Researcher: The target is a bacterial guanylate kinase, and the binder is an antibody Fv, numbered sequentially along each chain.

Target: MSKLIVVTGPSGVGKTTLGKFLIQNLNLKKIITCTTRKIRTGERNGVDYNFFSQLEFKNLIEENRLAEHANVYGNLYGILKNDIYGSLESSHSLVIVDVQGAENIKKIIKKDIFVVFLLPPSRKEISERISKRNQDSIASYKKRIDFLKKEILWSSNADVEIINDDLEKCKKELGKVVSLFLEAS

Starting design: VH: QVQLVQSGAEMKKPGSSVKVSCKASGGSINRFTLDWVRQAPGQGLEWMGGIIALLGTLKYAEKFQGRLTITADRATNTAYMELSSLRFEDTAIYYCARGKNLSWVHPRFHYWGQGTLVTVSS VL: DIVMTQSPLSLPVTPGEPASISCRSNQSLAFLDQLYDLNWYLQRPGQSPQVLIYFASQRAPGVPDRFSGSGSGTDFTLKISRVEAEDVGVYYCMQSLSSNITFGPGTKVDIK

Co-folded model of the target and the binder:
């Protein structure tokens, strides 16, 4: 039975970098998720995300083509049924999602799933990063902290919580724990 | 049903060693952290150390460094602690406790064993 | 080391009445702004400890809502809104912010 690795955690914690490492090092198939977020410089459709308009995404919902979806900061995110179930028919797979996505996936895939929650290296450093990005008001800062708090409180629902303080050390630890899960019956 | 079952009570002399086992069921030791906490008669709780068996990661409280060895046998789903050079003040109930997952960053001690009384007397 | 203290050390109660237990640390337990690594355990007579509260205010699964936790920084409180006979035991606060985990001395709650 093919196994699913879910990589989640706060924004900016290194999900993409460590996800790529796991895919390459453990020969996992990446499940490409869908979004209505505007494509950014350096991103490619069908590689980083499947980028859709709001209307196109709404049609996917109405046609019941999504295994899960969520609204995240005004943008829709989701996973096509054909992509997640098709991938798992043939290979061990990895998906990178936010906490809402991870929670939704756990509701629909009960077995052969391993959830990795990535934490930034310092609590103080997290607060400093948020302050630098949201210098517009005290109220905006508090909303960001409250959201981060809720994400961290969710981490107990993951199978492992990994601090990304030294990238090479983190790769070794994460590679080892995921490899051992993939080898388990 | 998650369960941690510990070995039976021990009577020991000063200077000897004791080895206490903690067998897990209802979950693989490869999926959670496991810690040891003791409680002397009439006293509070004292953390001793812990292990992440899957990774081979160990932590010991400074007070027990050099005397305490924590091990795990993944094949039998059992953790062990061994405390050497026993003293009268090592008389205590020794508990194993496990977490929900493989992290020491998040709060521990979700599930507890029944405890093992170790009595050190001449 | 983070030193934990509790007050009172002994708390006689009458069933049906509220109870309140204080825990104080000598250092901030902030994991993040407004998220504190402070936990509460209950040890009933003759039993192993059981977890009640995580992160200062989060009830563990199966814990009745008459138990609530609050506090910030270095000062924390466990409240029992209406004490029941089964709530007798020793209550410990615990910090896991540092790698050297420490417990408070315990508060013994007993029926008058």
């Amino acid at each position: 039975m093919s196994k699913l690795i879910v990589v989640t955690g706060p924004s900016g914690v290194g999900k993409t970098t460590l996800g790529k490492f796991l895919i390459q090092n453990l020969n996992l198939k990446k499940i490409i998720t869908c979004t209505t977020r505007k494509i950014r410089t350096g991103e490619r459709n069908g590689v980083d995300y499947n980028f859709f308009s709001q209307l196109e995404f709404k049609n996917l919902i109405e046609e019941n083509r999504l295994a899960e979806h969520a609204n995240v900061y005004g943008n829709l995110y989701g996973i096509l049924k054909n992509d997640i179930y098709g991938s798992l028919e043939s290979s061990h797979s990895l998906v990178i999602v936010d906490v809402q996505g991870a929670e939704n996936i756990k509701k629909i895939i009960k077995k052969d799933i391993f959830v990795v929650f990535l934490l930034p290296p310092s609590r103080k450093e997290i607060s400093e990063r948020i302050s630098k990005r949201n210098q517009d008001s005290i109220a905006s800062y508090k909303k960001r902290i409250d959201f981060l708090k809720k994400e961290i409180l969710w981490s107990s629902n993951a199978d492992v919580e990994i601090i990304n303080d030294d990238l090479e050390k983190c790769k070794k630890e994460l590679g080892k724990v995921v490899s051992l899960f993939l080898e388990a019956s | 049903q998650v369960q941690l079952v510990q070995s039976g009570a021990e009577m020991k002399k000063p200077g000897s060693s004791v080895k206490v086992s903690c067998k897990a069921s209802g979950g693989s030791i490869n999926r959670f952290t496991l810690d040891w906490v003791r409680q002397a008669p009439g006293q509070g709780l004292e953390w001793m150390g812990g292990i992440i068996a899957l990774l081979g990661t160990l932590k010991y409280a400074e007070k027990f460094q050099g005397r305490l060895t924590i091990t795990a046998d993944r094949a039998t789903n059992t953790a062990y602690m061994e405390l050497s050079s026993l003293r009268f003040e090592d008389t205590a109930i020794y508990y194993c406790a496990r977490g929900k997952n493989l992290s020491w960053v998040h709060p521990r001690f979700h599930y507890w064993g029944q405890g093992t009384l170790v009595t050190v007397s001449s | 080391d983070i030193v934990m203290t509790q007050s009172p050390l002994s708390l006689p109660v009458t069933p049906g009445e509220p109870a309140s237990i204080s825990c104080r640390s000598n250092q901030s337990l902030a994991f993040l702004d407004q998220l504190y690594d402070l936990n509460w355990y209950l040890q009933r007579p003759g039993q192993s400890p059981q977890v009640l509260i995580y992160f200062a205010s989060q009830r563990a699964p199966g814990v009745p809502d008459r138990f609530s936790g609050s506090g910030s920084g270095t000062d924390f409180t466990l409240k029992i809104s209406r004490v029941e006979a089964e709530d007798v035991g020793v209550y410990y606060c615990m910090q896991s912010l540092s790698s050297n985990i420490t417990f408070g001395p315990g508060t013994k709650v007993d029926i008058k």

How does it sit?

Modeller: All structures and outcomes here are computed, so any statement about binding is a prediction, not a measurement. Heavy-chain N101, L102 and S103 lie along target residues 158–161. Heavy-chain R31 forms a salt bridge with target D159, while heavy-chain L54 and L55 touch target L180 and V177. Light-chain L32, L35 and F55 cover a helical patch including target I126, I152 and L153.

Researcher: What does heavy-chain L55V do?

Modeller: It is favored by the calculation and becomes the running best. Leucine touched target V177, whereas valine touches both V177 and L180. The shorter, branched side chain probably fits this hydrophobic helix face more snugly.

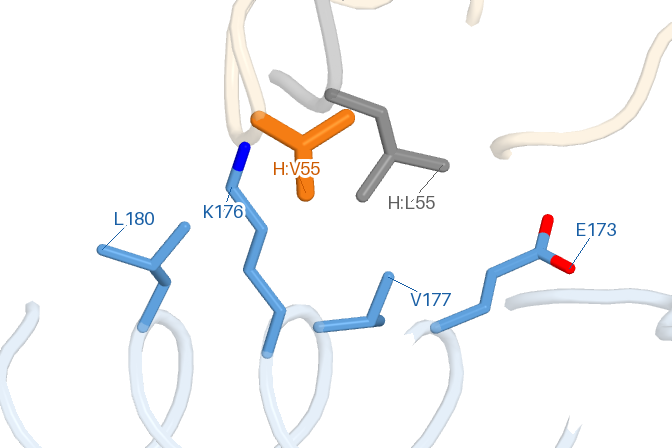
Heavy-chain L55V near target V177 and L180, with the old side chain gray, the new one orange and target residues blue. These views use one predicted model apiece and draw its polar contacts as dashes; only those that persist from model to model count as bonds in the text.

Researcher: And light-chain L35Q?

Modeller: The calculation strongly disfavors it. Leucine rested against target I152 and L153, and glutamine yields no reliable pose. A polar amide is probably a poor cover for those hydrophobic residues.

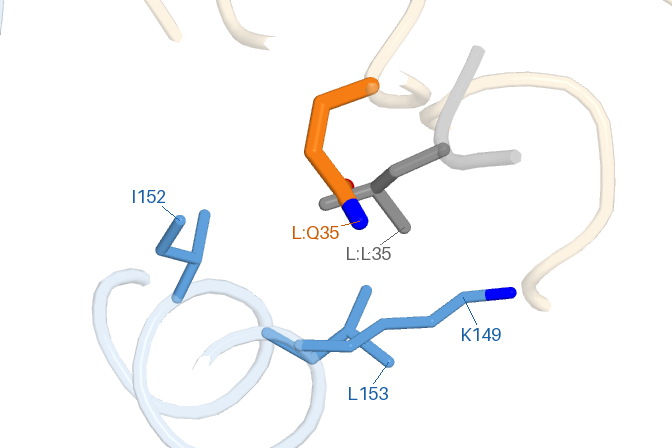
Light-chain L35Q near target K149, I152 and L153.

Researcher: What about heavy-chain N101F + light-chain D33E?

Modeller: The pair is strongly disfavored, and its placement is uncertain. Heavy-chain N101 hydrogen-bonded to the backbone of target S156 and A158, which a phenyl ring cannot do. Light-chain D33 only grazed the target, so I suspect the phenylalanine, though this trial cannot separate them.

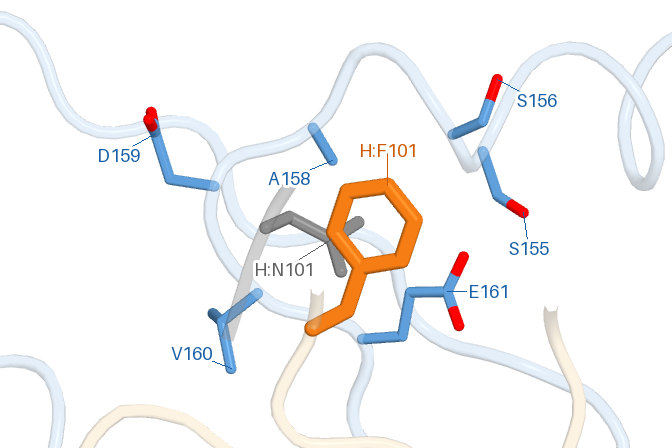
Heavy-chain N101F near target S156, A158 and D159.

Researcher: How does heavy-chain V55W fare?

Modeller: It is disfavored, so valine stays. Tryptophan trades target V177 and L180 for I162 and E173, hydrogen-bonding to the latter's backbone. Despite new contacts nearby, heavy-chain L102 loses target F114, and heavy-chain R31 and N101 lose hydrogen bonds to the target backbone. The bulky ring seems to shift the interface.

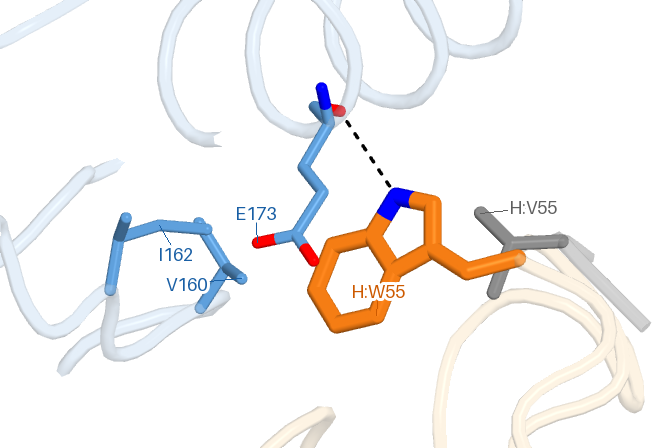
Heavy-chain V55W near target I162 and E173, with the old binder laid onto the new pose.

Researcher: Take heavy-chain L102R + light-chain F55Y.

Modeller: The calculation strongly disfavors these and gives no dependable pose. Heavy-chain L102 nestled against target F114 and V160, a hydrophobic spot likely unsuited to a charge. The light-chain mutation adds a hydroxyl to the ring that met target L153, and could also contribute.

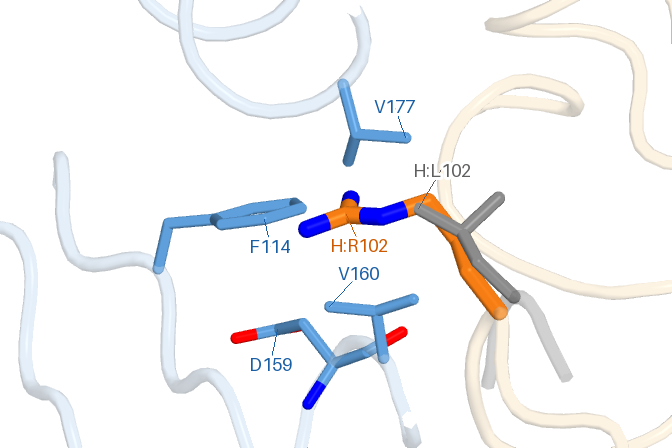
Heavy-chain L102R near target F114 and V160, with the variant laid onto the earlier pose.

Researcher: And heavy-chain L102D + light-chain D33E?

Modeller: This combination is heavily disfavored, with no trustworthy pose. Aspartate would replace leucine's hydrophobic contacts with a negative charge near target D159. Position 102 seems to dislike either charge, although both trials include another mutation.

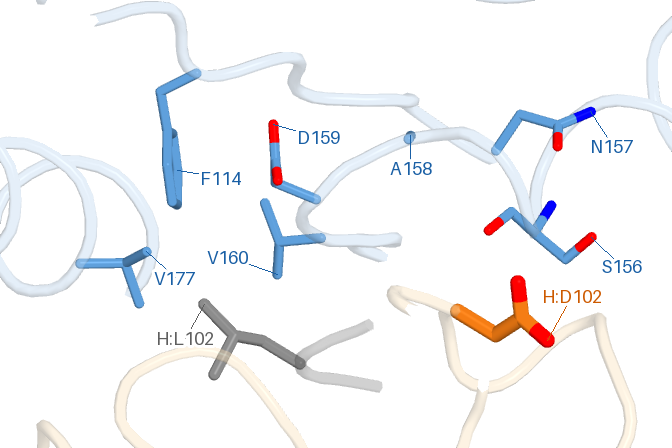
Heavy-chain L102D near target F114, D159 and V160, with the variant laid onto the earlier pose.

Researcher: What happens with light-chain L97E?

Modeller: The calculation favors it, and it joins the running best. Neither residue touches the target steadily. Elsewhere, heavy-chain K100 gains contact with target S156, and light-chain D33 with target R123. The effect may be indirect or electrostatic, but the contacts don't settle it.

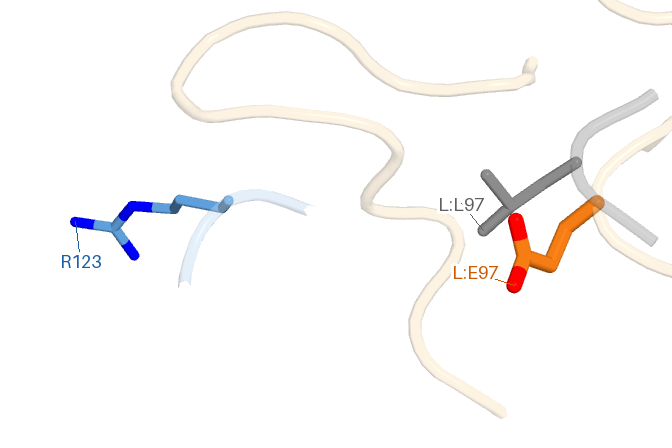
Light-chain L97E with target R123.

Researcher: What about light-chain F55T?

Modeller: That mutation is strongly disfavored. Phenylalanine lay against target L153, which threonine hardly reaches. The contacts just gained disappear, as does the hydrogen bond from heavy-chain H106 to target E161. The ring may brace the wider interface.

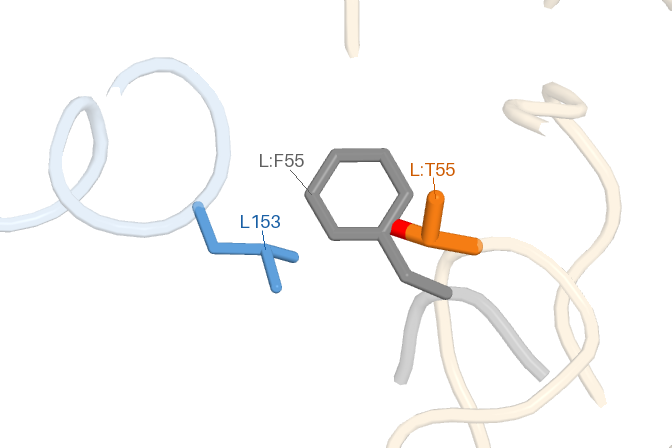
Light-chain F55T near target L153.

Researcher: How about heavy-chain N101K + L102I?

Modeller: The calculation shows no real preference, so the running best stands. Lysine gives up asparagine's hydrogen bonds to the target backbone but forms a salt bridge with target E161. Isoleucine loses target F114, keeps V160 and pairs its backbone with both D159 and E161. Gains and losses plausibly cancel.

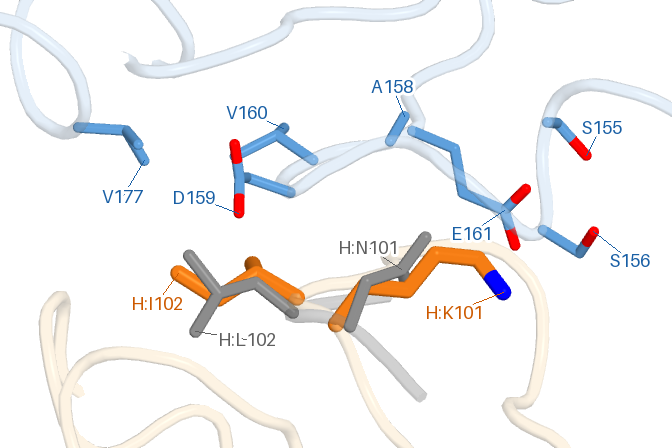
Heavy-chain N101K + L102I near target D159, V160 and E161.

Researcher: And heavy-chain S103T + light-chain L32H + light-chain D33N?

Modeller: These are neither favored nor disfavored, and are not kept. Threonine preserves serine's hydrogen bond to the target E161 backbone. Histidine leaves target I126 and L148 but bonds to the R123 backbone, while asparagine loses aspartate's salt bridge with R123. That salt bridge looks dispensable, at least in this combination.

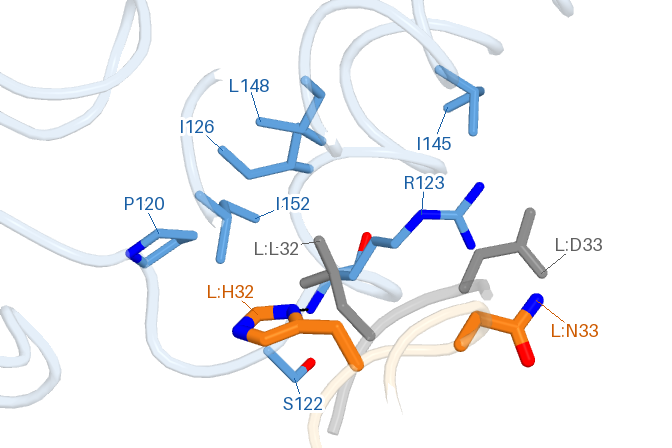
Light-chain L32H + D33N near target R123, I126 and L148.

Researcher: What of heavy-chain K100N + heavy-chain N101L + light-chain L35E?

Modeller: Together they are strongly disfavored, and no convincing pose emerges. Heavy-chain K100 touched target S156, and heavy-chain N101 made side-chain hydrogen bonds that leucine cannot. Glutamate would also put a charge against target I152 and L153. That echoes light-chain L35Q, but the blame cannot be apportioned.

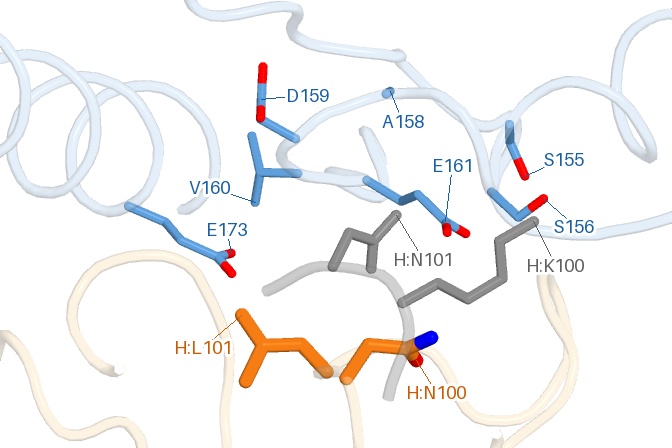
Heavy-chain K100N + N101L near target S156, A158 and E161, with the variant laid onto the earlier pose.

Researcher: Consider heavy-chain L54F + heavy-chain H106F + light-chain D33E.

Modeller: The calculation rates this about level, leaving the running best unchanged. Heavy-chain F54 extends leucine's contact with target L180 to V177 and F181, but heavy-chain F106 loses histidine's hydrogen bond to target E161. Light-chain E33 swaps target R123 for hydrogen bonds to S127 and Y141. A gain could be masking a loss.

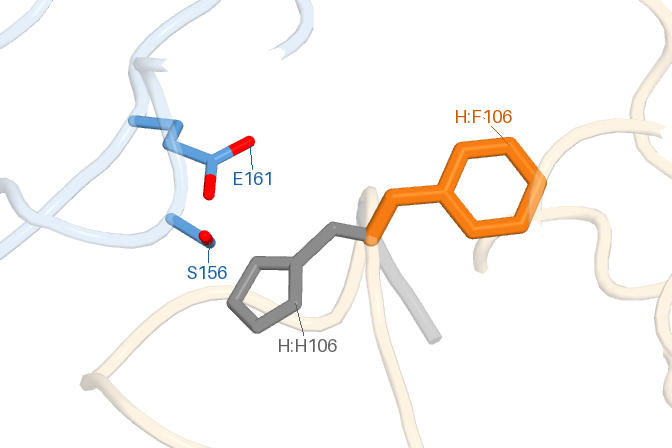
Heavy-chain H106F near target S156 and E161.

Researcher: What about heavy-chain P107E + light-chain A30L + light-chain F31Y?

Modeller: The set is favored, and all three carry forward. Heavy-chain E107 hydrogen-bonds to target S156, where proline made no steady contact. Light-chain F31 only brushed the target, whereas tyrosine meets target I152 and bonds to the P120 backbone, presumably through its hydroxyl. Light-chain position 30 still lacks steady contact. The new hydrogen bonds may explain the gain, but no mutation is isolated.

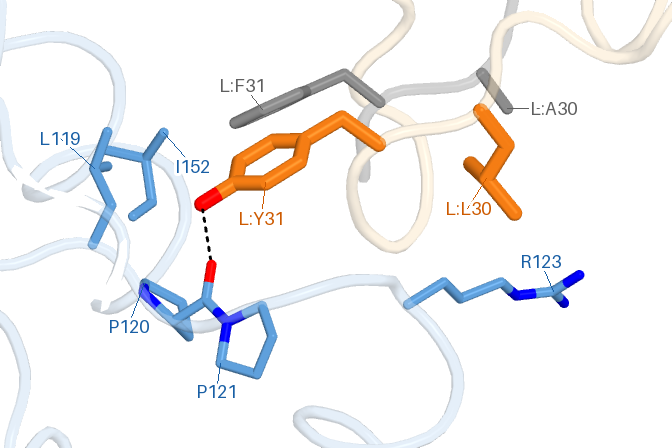
Light-chain F31Y + A30L near target L119, P120 and I152.

Researcher: And light-chain D33E alone?

Modeller: It makes little difference to the calculation, so aspartate stays. Both acids hydrogen-bond to target S127, and glutamate also touches I145. This tolerance suggests that its partners caused the earlier large setbacks, though the background has since changed.

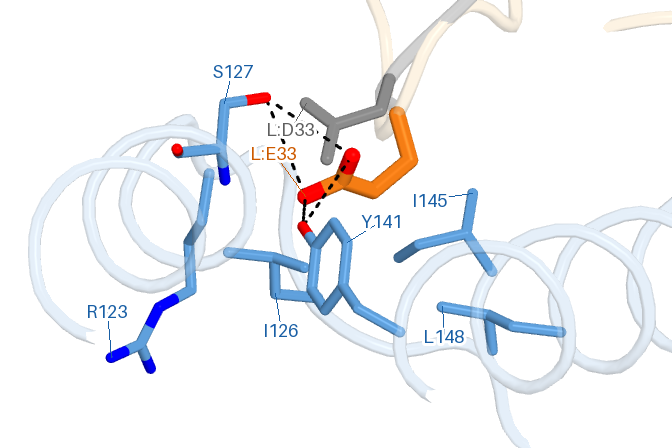
Light-chain D33E near target S127 and I145.

Researcher: How do heavy-chain L54F + light-chain L32I fare?

Modeller: The calculation favors them, and both enter the running best. Phenylalanine again spreads from target L180 onto V177 and F181. Isoleucine keeps target I126 and exchanges L148 for P120, which light-chain Y31 now also lies against. Better hydrophobic coverage is a plausible reason, but the credit belongs to the pair.

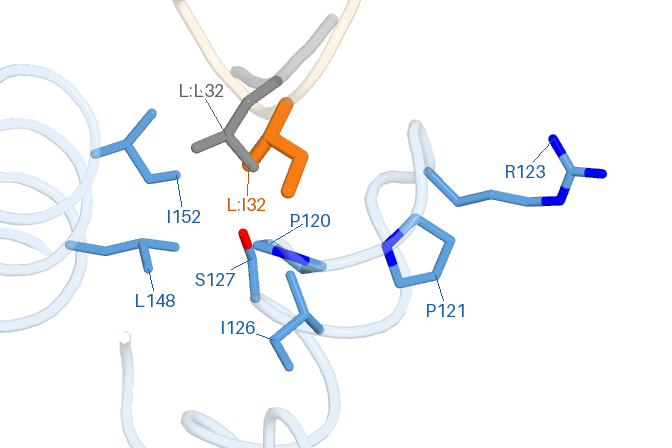
Light-chain L32I near target P120, I126 and L148.

Researcher: What does light-chain Y31S do?

Modeller: It is strongly disfavored, with no reliable pose. Tyrosine lay against target L119, P120, S122 and I152, and hydrogen-bonded to the P120 backbone. Serine retains a hydroxyl but probably lacks the reach and bulk to fill that space.

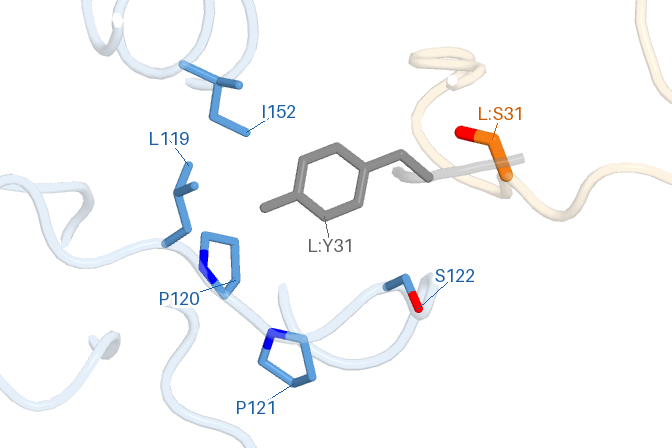
Light-chain Y31S near target L119, P120 and I152, with the variant laid onto the earlier pose.

Researcher: Which design is best overall?

Modeller: The one with heavy-chain L54F + L55V + P107E and light-chain A30L + F31Y + L32I + L97E. The calculation strongly favors it over the start, and its predicted interface is confident.

Final design: VH: QVQLVQSGAEMKKPGSSVKVSCKASGGSINRFTLDWVRQAPGQGLEWMGGIIAFVGTLKYAEKFQGRLTITADRATNTAYMELSSLRFEDTAIYYCARGKNLSWVHERFHYWGQGTLVTVSS VL: DIVMTQSPLSLPVTPGEPASISCRSNQSLLYIDQLYDLNWYLQRPGQSPQVLIYFASQRAPGVPDRFSGSGSGTDFTLKISRVEAEDVGVYYCMQSESSNITFGPGTKVDIK

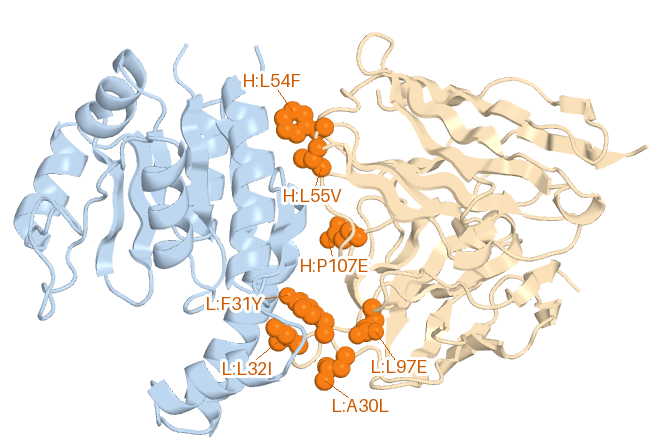
The final complex, with the target pale blue, the binder pale orange and side chains that differ from the start as orange spheres.

Researcher: What does this target want from a binder?

Modeller: The predictions favor hydrophobic cover for its helices. Heavy-chain F54 and a compact V55 meet target V177, L180 and F181, while light-chain L35 and an aromatic F55 meet the patch around target L153. Light-chain Y31 and I32 fill the area around target P120.

Along target residues 156–161, they favor polar partners at heavy-chain 101, 103 and 107, with a hydrophobic residue at heavy-chain 102 against target V160. They also favor glutamate at light-chain 97, for unclear reasons, while light-chain 33 accepts either acid.

They argue against tryptophan at heavy-chain 55, a polar residue at light-chain 35, and small polar replacements for the rings at light-chain 31 and 55. Less certainly, because those mutations came in combinations, they discourage a charge at heavy-chain 102 or a hydrophobic residue at heavy-chain 101.